Scientist: The target is the TRAM domain of a CDK5RAP1-like protein from rice, Oryza sativa subsp. japonica: DSQVGTVQLVLVEGPNKRAPETEMIGKTDRGHRVSFASVPVPHTFEGDELRKPVVGDFIEVKITKSSTASLSGDVIA

The starting binder is a nanobody, numbered sequentially along its chain: QVQLQESGGGLVQPGGSLRLSCAASGTSSSTYRMGWYRQAPGKERELVASIFSVGMTRYAESVEGRFTISRDNVKNTLYLQMNSLKPEDTAMYYCRDFYYNSWGQGTQVTVSS

In silico complex, binder last:
């Protein structure tokens, strides 16, 4: 609840098994599990084209929902 | 929206240094991810450094250890310190704000003896 509205840096870990075609999961530096829709973001090493996040990317997520087990939010970059 | 204006490019000998600046205007503050890209003639534009809203930085392997990205949030200015420059660093350098997807016009860096 106190996390809602904050921007968190998230290390992408893989697809969200509950919605693998559309969502991914990652972790914050404090270990919080964060889910987010898989939308195109800048790739570090492939020109200026956007692409969906892959495992090992760092992205920023604005948190919209908090539960006891996890956070979720919208990718902002 | 945000407008970005790069400066600081120029001609420098191999081994030299330059510091690029990118002034951002059009918003009251920006804490979003920003980055520096470069494009050499005939090549695709590539991301060379980025800085996240929380201050974490990332670098392309080709520039890591030689380039440093930083930001002054009071002046709304992004910097790229480029040391130990090589001829292959010759390119047009562009500033980008990832949230607004805005680009500057670019500043030319030429590394030649």
């Amino acid at each position: 609840d106190s996390q809602v509205g904050t921007v968190q840096l998230v290390l992408v870990e893989g697809p969200n098994k509950r919605a693998p075609e559309t969502e991914m999961i990652g972790k914050t530096d404090r270990g919080h599990r964060v889910s987010f829709a898989s939308v195109p973001v800048p790739h570090t090493f492939e020109g200026d084209e956007l692409r969906k996040p892959v495992v090992g990317d760092f992205i920023e997520v604005k948190i919209t929902k908090s539960s006891t087990a996890s956070l979720s939010g919208d990718v902002i970059a | 929206q945000v407008q970005l204006q790069e400066s600081g490019g120029g001609l420098v000998q191999p081994g030299g240094s330059l510091r690029l600046s990118c002034a951002a205007s059009g918003t009251s503050s920006s804490t979003y991810r920003m980055g520096w890209y470069r494009q050499a003639p005939g090549k695709e534009r590539e991301l060379v450094a980025s800085i996240f809203s929380v201050g974490m930085t990332r670098y392309a392997e080709s520039v890591e250890g030689r380039f440093t990205i930083s930001r002054d949030n009071v002046k709304n200015t992004l910097y790229l310190q480029m040391n130990s420059l090589k001829p292959e660093d010759t390119a047009m350098y562009y500033c980008r704000d990832f949230y607004y997807n805005s680009w500057g016009q670019g500043t030319q860096v030429t590394v030649s003896s």

Colleague: All the structures and binding outcomes here are computed predictions rather than measurements.

Scientist: In the binder, Tyr32 of CDR1 grazes the target's Ile76, Phe52 of CDR2 rests on its Leu9, Phe58 and Glu60, and Phe98 of CDR3 meets its Pro42. If we make Y32N+F52I+F98G, do we lose predicted affinity?

Colleague: Yes, it falls sharply, and no reliable pose emerges. Removing three aromatic rings probably strips away too much packing surface, though no single swap can be blamed.

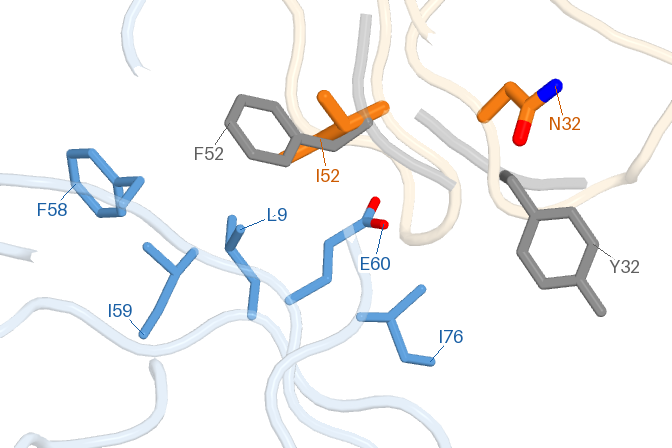
F52I and Y32N by target Leu9, Phe58, Ile59, Glu60 and Ile76, with old side chains gray, new ones orange and target residues blue. Here and below, any dashes link polar atoms that lie close in one sampled model; some don't hold up in repeat predictions, and the text doesn't count them.

Scientist: The binder's Tyr59, in CDR2, only brushes the target's Phe45. Is Y59S a predicted upgrade?

Colleague: No, more of a sidegrade. Serine makes no lasting contact with the target, so the ring's light touch seems to count for little. We keep the starting design.

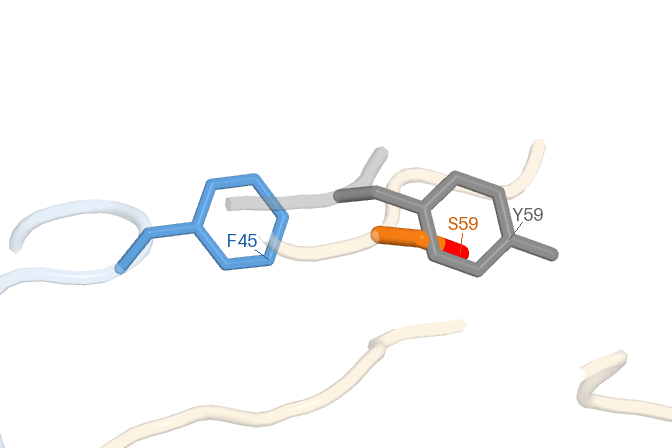
Y59S beside the target's Phe45.

Scientist: Take Y32F alone, where the tyrosine just reaches target Ile76. Tell me whether this variant is expected to gain or lose affinity.

Colleague: Neither; predicted affinity is about unchanged. Phe32 settles against Ile76, but the framework's Tyr37 and Arg45 lose their packing and salt bridge, respectively, with target Asp48. The changes may offset each other, and the swap isn't kept.

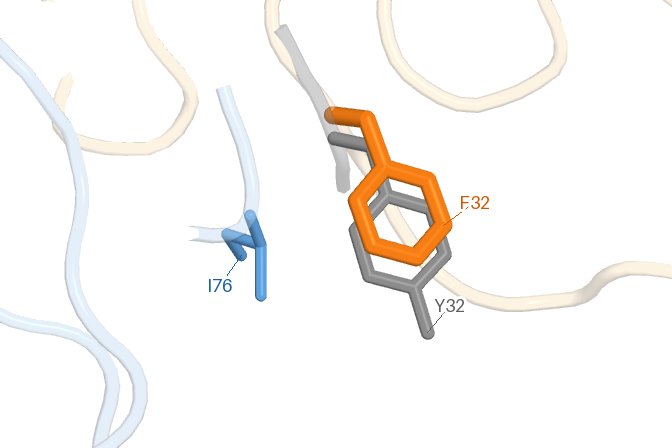
Y32F beside the target's Ile76.

Scientist: How does F52E alter the way the binder recognises the target, given that the ring lies on target Leu9, Phe58 and Glu60?

Colleague: Predicted recognition worsens greatly, with no dependable pose. Glutamate would bring a negative charge onto a greasy patch, next to the target's own acidic Glu60, and it probably cannot replace the ring's close fit.

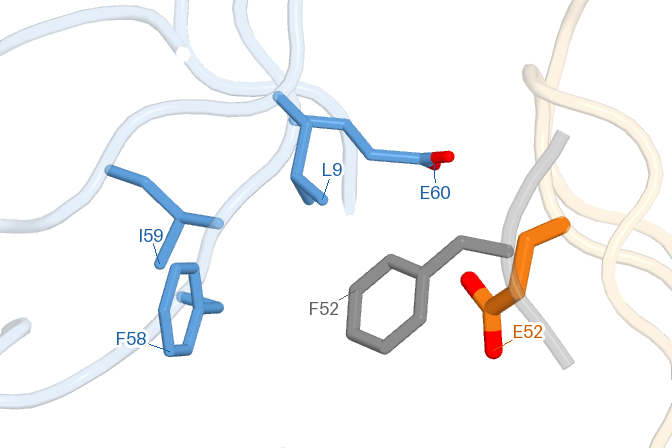
F52E among the target's Leu9, Phe58, Ile59 and Glu60.

Scientist: Ser53, in the binder's CDR2, hydrogen-bonds to target Glu60 through both backbone and side chain. If we make S53A, do we lose predicted affinity?

Colleague: No, we gain a great deal, and this becomes the running best. Ala53 keeps the backbone bond. The binder's Val54 now also packs on target Glu60, its Arg33 leans on Pro42, and its Leu47 forms a backbone-to-backbone bond with Phe45. The hydroxyl's bond is apparently dispensable, and a small methyl may let the loop seat better.

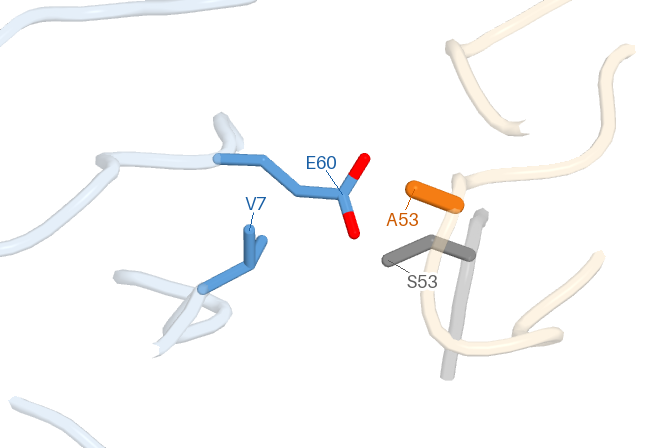
S53A near the target's Val7 and Glu60.

Scientist: With Ala53 in place, the binder's Phe98 sits against target Pro42 and Leu50. Is F98N a predicted upgrade?

Colleague: No, a steep downgrade. Asn98 only skims target Pro42 and Ala77. The binder's Arg33 trades its packing on Pro42 for a hydrogen bond to the Ala77 backbone, and Leu47 loses its bond to Phe45. A short polar amide probably cannot cover this nonpolar surface.

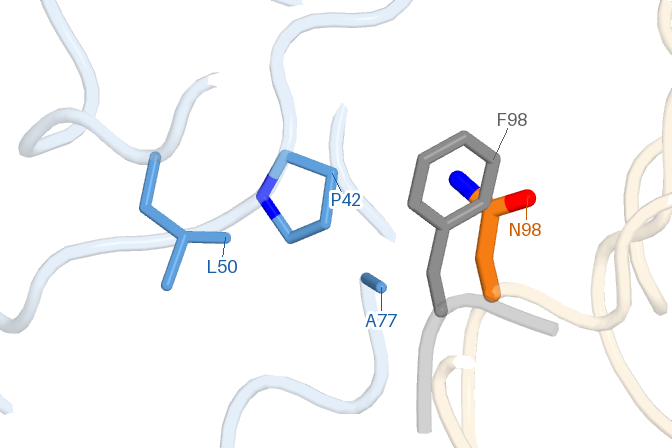
F98N with the target's Pro42, Leu50 and Ala77.

Scientist: Next is T31I+R33P+Y59M. In CDR1, Thr31 has no stable contact, while Arg33 bonds to the backbone of target Pro42 and packs on Pro42 and Ala77. Tyr59 grazes target Phe45. Tell me whether this variant is expected to gain or lose affinity.

Colleague: It gains predicted affinity, so all three swaps enter the running best. The pose shifts, and Pro33 nestles against target Val7, Ile76 and Ala77. The binder's Tyr32 moves from Ile76 to Val7, its Phe52 reaches His43, and its Leu47 packs on Pro42 while losing the bond to Phe45. Ile31 makes no lasting contact and Met59 hardly any. Compact, nonpolar proline plausibly suits that patch, but the credit belongs to the set.

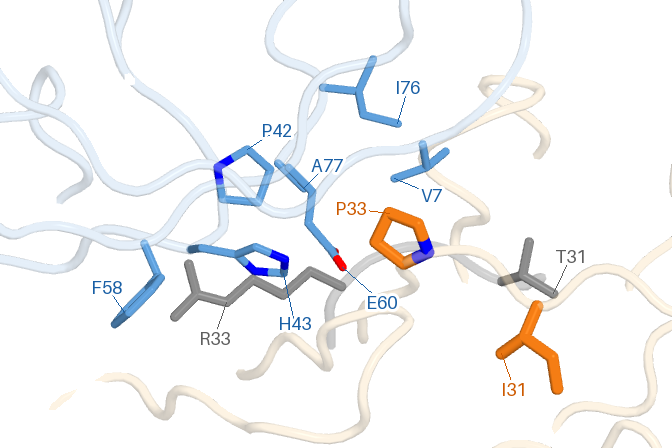
R33P and T31I with the target's Val7, Pro42, His43, Phe58, Glu60, Ile76 and Ala77.

Scientist: The binder's Phe52 now spans target Leu9, His43, Phe58, Ile59 and Glu60. Its CDR2 neighbour Met56 lies on Leu9 and Phe58, and its Phe98 on Pro42, Ile76 and Ala77. How does F52S+M56I+F98L alter recognition?

Colleague: Predicted recognition is much worse, and the binder finds no convincing placement. Two broad rings shrink and a flexible methionine becomes branched, likely leaving gaps at both patches. Their separate effects can't be told apart.

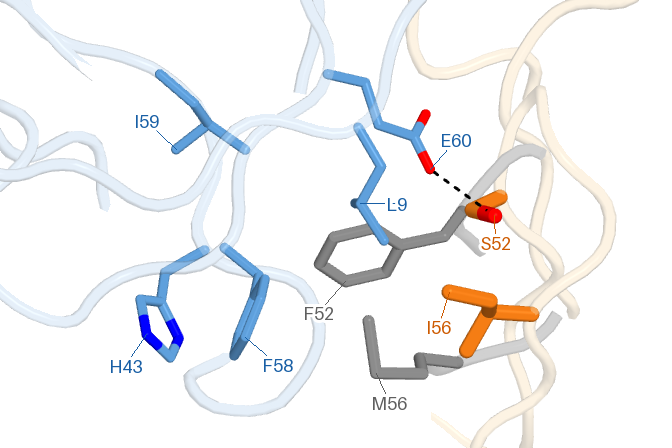
F52S and M56I by the target's Leu9, His43, Phe58, Ile59 and Glu60.

Scientist: If we make only F98K, replacing the ring on target Pro42, Ile76 and Ala77, do we lose predicted affinity?

Colleague: Yes, it drops heavily. Lys98 holds on to Ile76 alone. The binder's Pro33 also leaves target Ala77, its Ala60 leaves Asp48, and its Glu61 loses a backbone bond with Gly47. A thin, charged chain seems unable to bridge these nonpolar residues as the ring does.

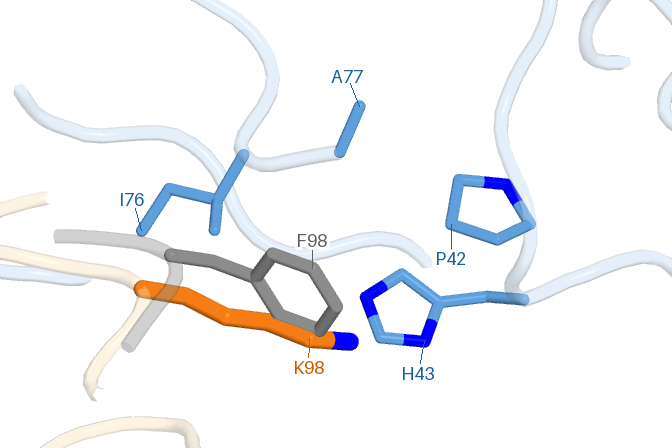
F98K near the target's Pro42, His43, Ile76 and Ala77.

Scientist: F52Y adds just a hydroxyl to the ring lying across target Leu9, His43, Phe58, Ile59 and Glu60. Is it a predicted upgrade?

Colleague: No, a major downgrade, without a trustworthy pose. Being aromatic is evidently not enough. In this arrangement the hydroxyl may lack room, or be costly to take out of water.

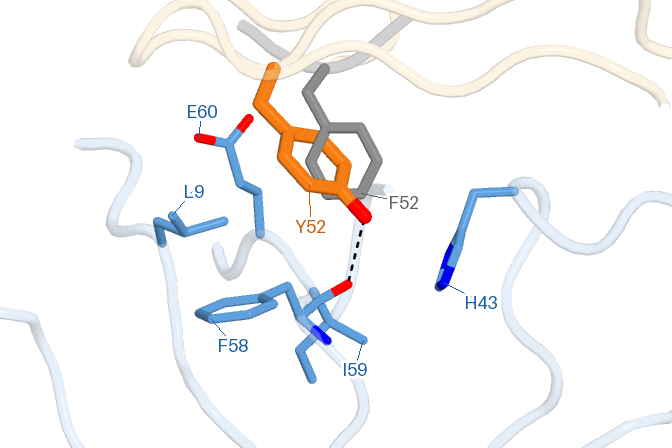
F52Y among the target's Leu9, His43, Phe58, Ile59 and Glu60.

Scientist: Consider P33L+F52I+Y99W. Pro33 touches target Val7, Ile76 and Ala77, and Phe52 covers the patch around Leu9 and Phe58. Tyr99, in CDR3, hydrogen-bonds to the backbone of target Gly5 and packs on Gly5, Val7, Lys62 and Ile76. Tell me whether this variant is expected to gain or lose affinity.

Colleague: It loses a lot of predicted affinity and has no settled pose. All three replacements are hydrophobic, which suggests that shape matters as well as greasiness, though the culprit is unclear.

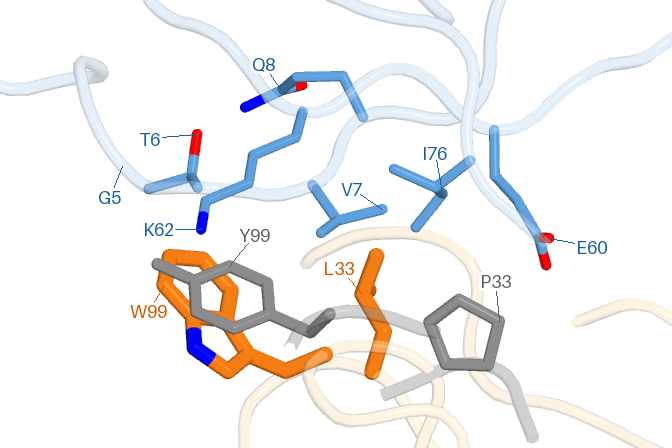
Y99W and P33L with the target's Gly5, Thr6, Val7, Gln8, Glu60, Lys62 and Ile76.

Scientist: In CDR2, Ser50 hydrogen-bonds to target His43 and the Pro42 backbone, and Val54 rests on Leu9. Tyr99 has its bond to target Gly5. How does S50T+V54D+Y99F alter recognition?

Colleague: Predicted recognition deteriorates badly, leaving no credible pose. Threonine might crowd the hydrogen-bonding site, aspartate would set a charge against leucine, and phenylalanine has no hydroxyl to offer Gly5. Any of these could contribute.

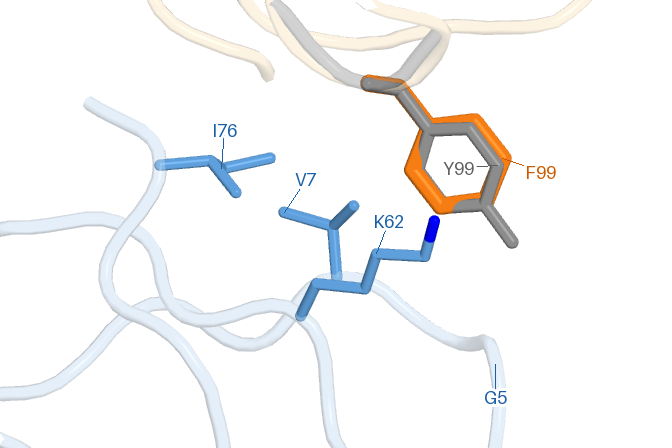
Y99F overlaid on the running best's pose, by the target's Gly5, Val7, Lys62 and Ile76.

Scientist: If we make V54Y alone, at that contact with target Leu9, do we lose predicted affinity?

Colleague: Yes, a great deal, and the complex can't be modelled with confidence. Tyrosine is probably too large here. Together with the aspartate variant, this hints that the spot suits a small nonpolar side chain.

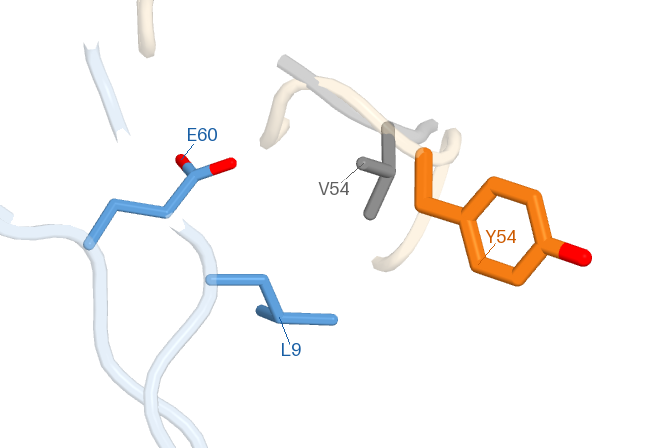
V54Y overlaid on the running best's pose, by the target's Leu9 and Glu60.

Scientist: The binder's Ala53 bonds through its backbone to target Glu60, Phe98 bridges Pro42, Ile76 and Ala77, and Tyr99 lies between Gly5, Val7, Lys62 and Ile76. Is A53V+F98I+Y99W a predicted upgrade?

Colleague: No, a severe downgrade, again with no reliable pose. Valine may crowd the backbone bond, while isoleucine and tryptophan reshape the CDR3 surface. These remain guesses when all three change together.

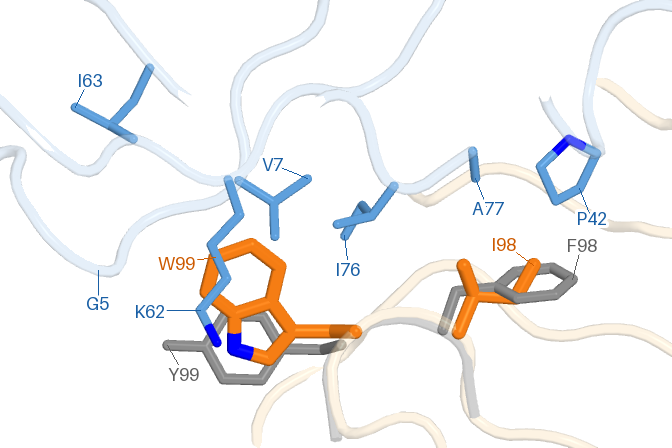
Y99W and F98I overlaid on the running best's pose, with the target's Gly5, Val7, Pro42, Lys62, Ile63, Ile76 and Ala77.

Scientist: P33R+F52Y+A53S restores two starting residues and adds the hydroxyl at 52. It replaces Pro33 on target Val7, Ile76 and Ala77, Phe52 on the Leu9 and Phe58 patch, and Ala53 at Glu60. Tell me whether this variant is expected to gain or lose affinity.

Colleague: It loses predicted affinity by a wide margin, and the pose shifts. Arg33 moves to target Thr44. Tyr52 keeps Leu9, Phe58 and Glu60 and bonds to the Phe58 backbone, but leaves His43 and Ile59. Ser53 regains its side-chain bond to Glu60. Meanwhile, the binder's Leu47, Arg58 and Ala60 come off target Pro42, His43 and Phe45, respectively. The added hydrogen bonds apparently don't repay the lost packing.

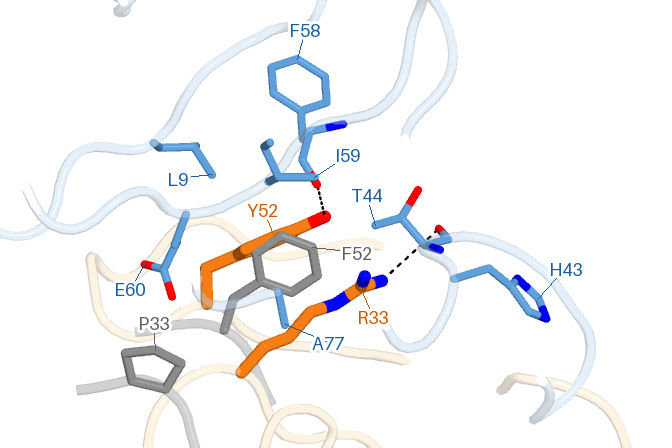
F52Y and P33R with the target's Leu9, His43, Thr44, Phe58, Ile59, Glu60 and Ala77.

Scientist: The binder's Tyr32, Pro33 and Tyr99 all meet target Val7, with the last two also on Ile76 and Tyr99 bonded to Gly5. How does Y32W+P33A+Y99F alter recognition?

Colleague: Predicted recognition worsens markedly, and no pose is dependable. Added bulk at 32, a smaller, less rigid residue at 33 and the missing hydroxyl at 99 may together spoil the fit around Val7.

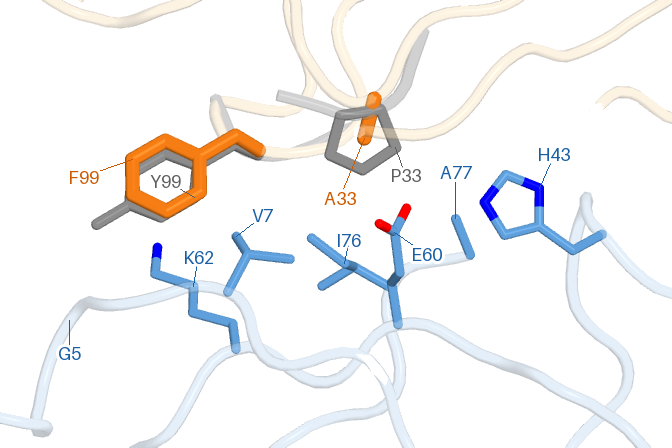
Y99F and P33A overlaid on the running best's pose, with the target's Gly5, Val7, His43, Glu60, Lys62, Ile76 and Ala77.

Scientist: Ile51, in the binder's CDR2, hardly touches target His43. If we make I51F, do we lose predicted affinity?

Colleague: Yes, it plunges, with no convincing pose. So faint a contact doesn't explain that. This residue usually points into a nanobody's core, so a ring might displace the neighbouring Ser50 and Phe52.

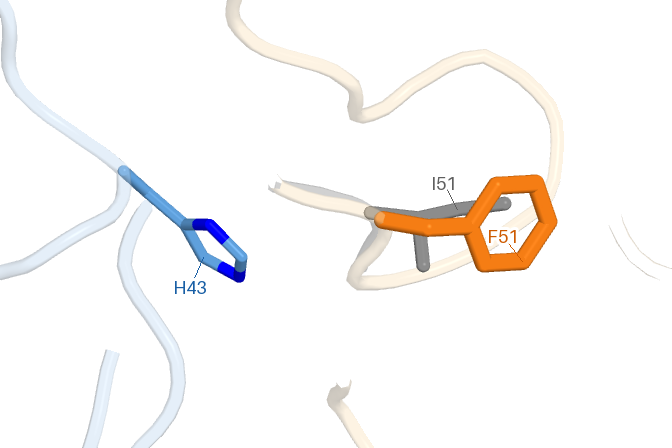
I51F overlaid on the running best's pose, beside the target's His43.

Scientist: Take P33K+A53V+Y99L, changing the proline on target Val7, Ile76 and Ala77, the alanine bonded to Glu60, and the tyrosine bonded to Gly5. Is it a predicted upgrade?

Colleague: No, a large downgrade, and the binder has no confident placement. Lysine would bring charge to a nonpolar patch, valine adds bulk, and leucine gives up both ring and hydroxyl. We can't say which matters most.

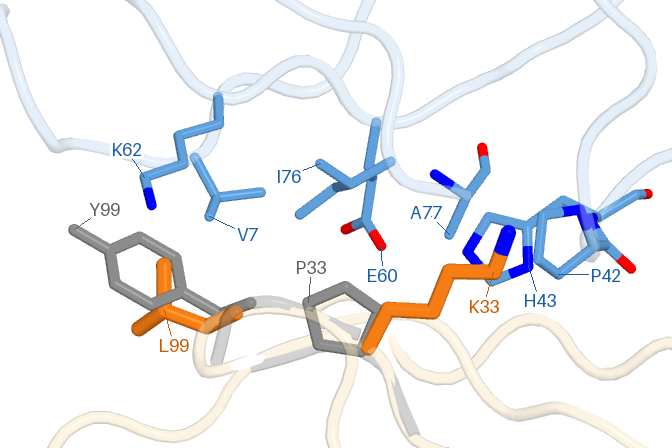
Y99L and P33K overlaid on the running best's pose, with the target's Val7, Pro42, His43, Glu60, Lys62, Ile76 and Ala77.

Scientist: Which design is best overall?

Colleague: The one carrying T31I+R33P+S53A+Y59M, which has a confidently modelled interface and is predicted to bind far better than the start: QVQLQESGGGLVQPGGSLRLSCAASGTSSSIYPMGWYRQAPGKERELVASIFAVGMTRMAESVEGRFTISRDNVKNTLYLQMNSLKPEDTAMYYCRDFYYNSWGQGTQVTVSS

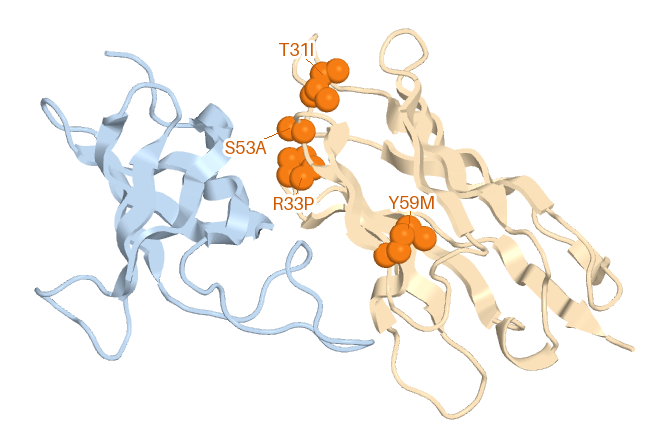
The whole final complex, with the target pale blue, the binder pale orange and side chains that differ from the start as orange spheres.

Scientist: So what does this target want from a binder?

Colleague: The predictions favor closely fitted nonpolar side chains on two patches. Around target Leu9 and Phe58, they favor the binder's Phe52, flanked by Val54 and Met56, with a small Ala53 bonding to Glu60 through its backbone. Across target Val7, Pro42, Ile76 and Ala77, they favor Phe98 and a compact Pro33, joined by Tyr32 and Tyr99, the latter bonding to Gly5. The evidence is firmest for Phe52, Ala53, Val54 and Phe98, since Pro33, Met56 and Tyr99 only change alongside other swaps.

The target's loop from Pro42 to Asp48 takes both packing and hydrogen bonds. The binder's Ser50 and Arg58 bond around His43, its Leu47 and Ala60 pack on Phe45, and its Glu61 and Ser62 hold the Gly47 and Asp48 stretch. Binder positions 31 and 59 contribute little direct contact.

The predictions argue against charged or polar replacements at binder positions 52 and 98, even tyrosine at 52, against bulky rings at 51 and 54, and against trading snug packing for extra hydrogen bonds.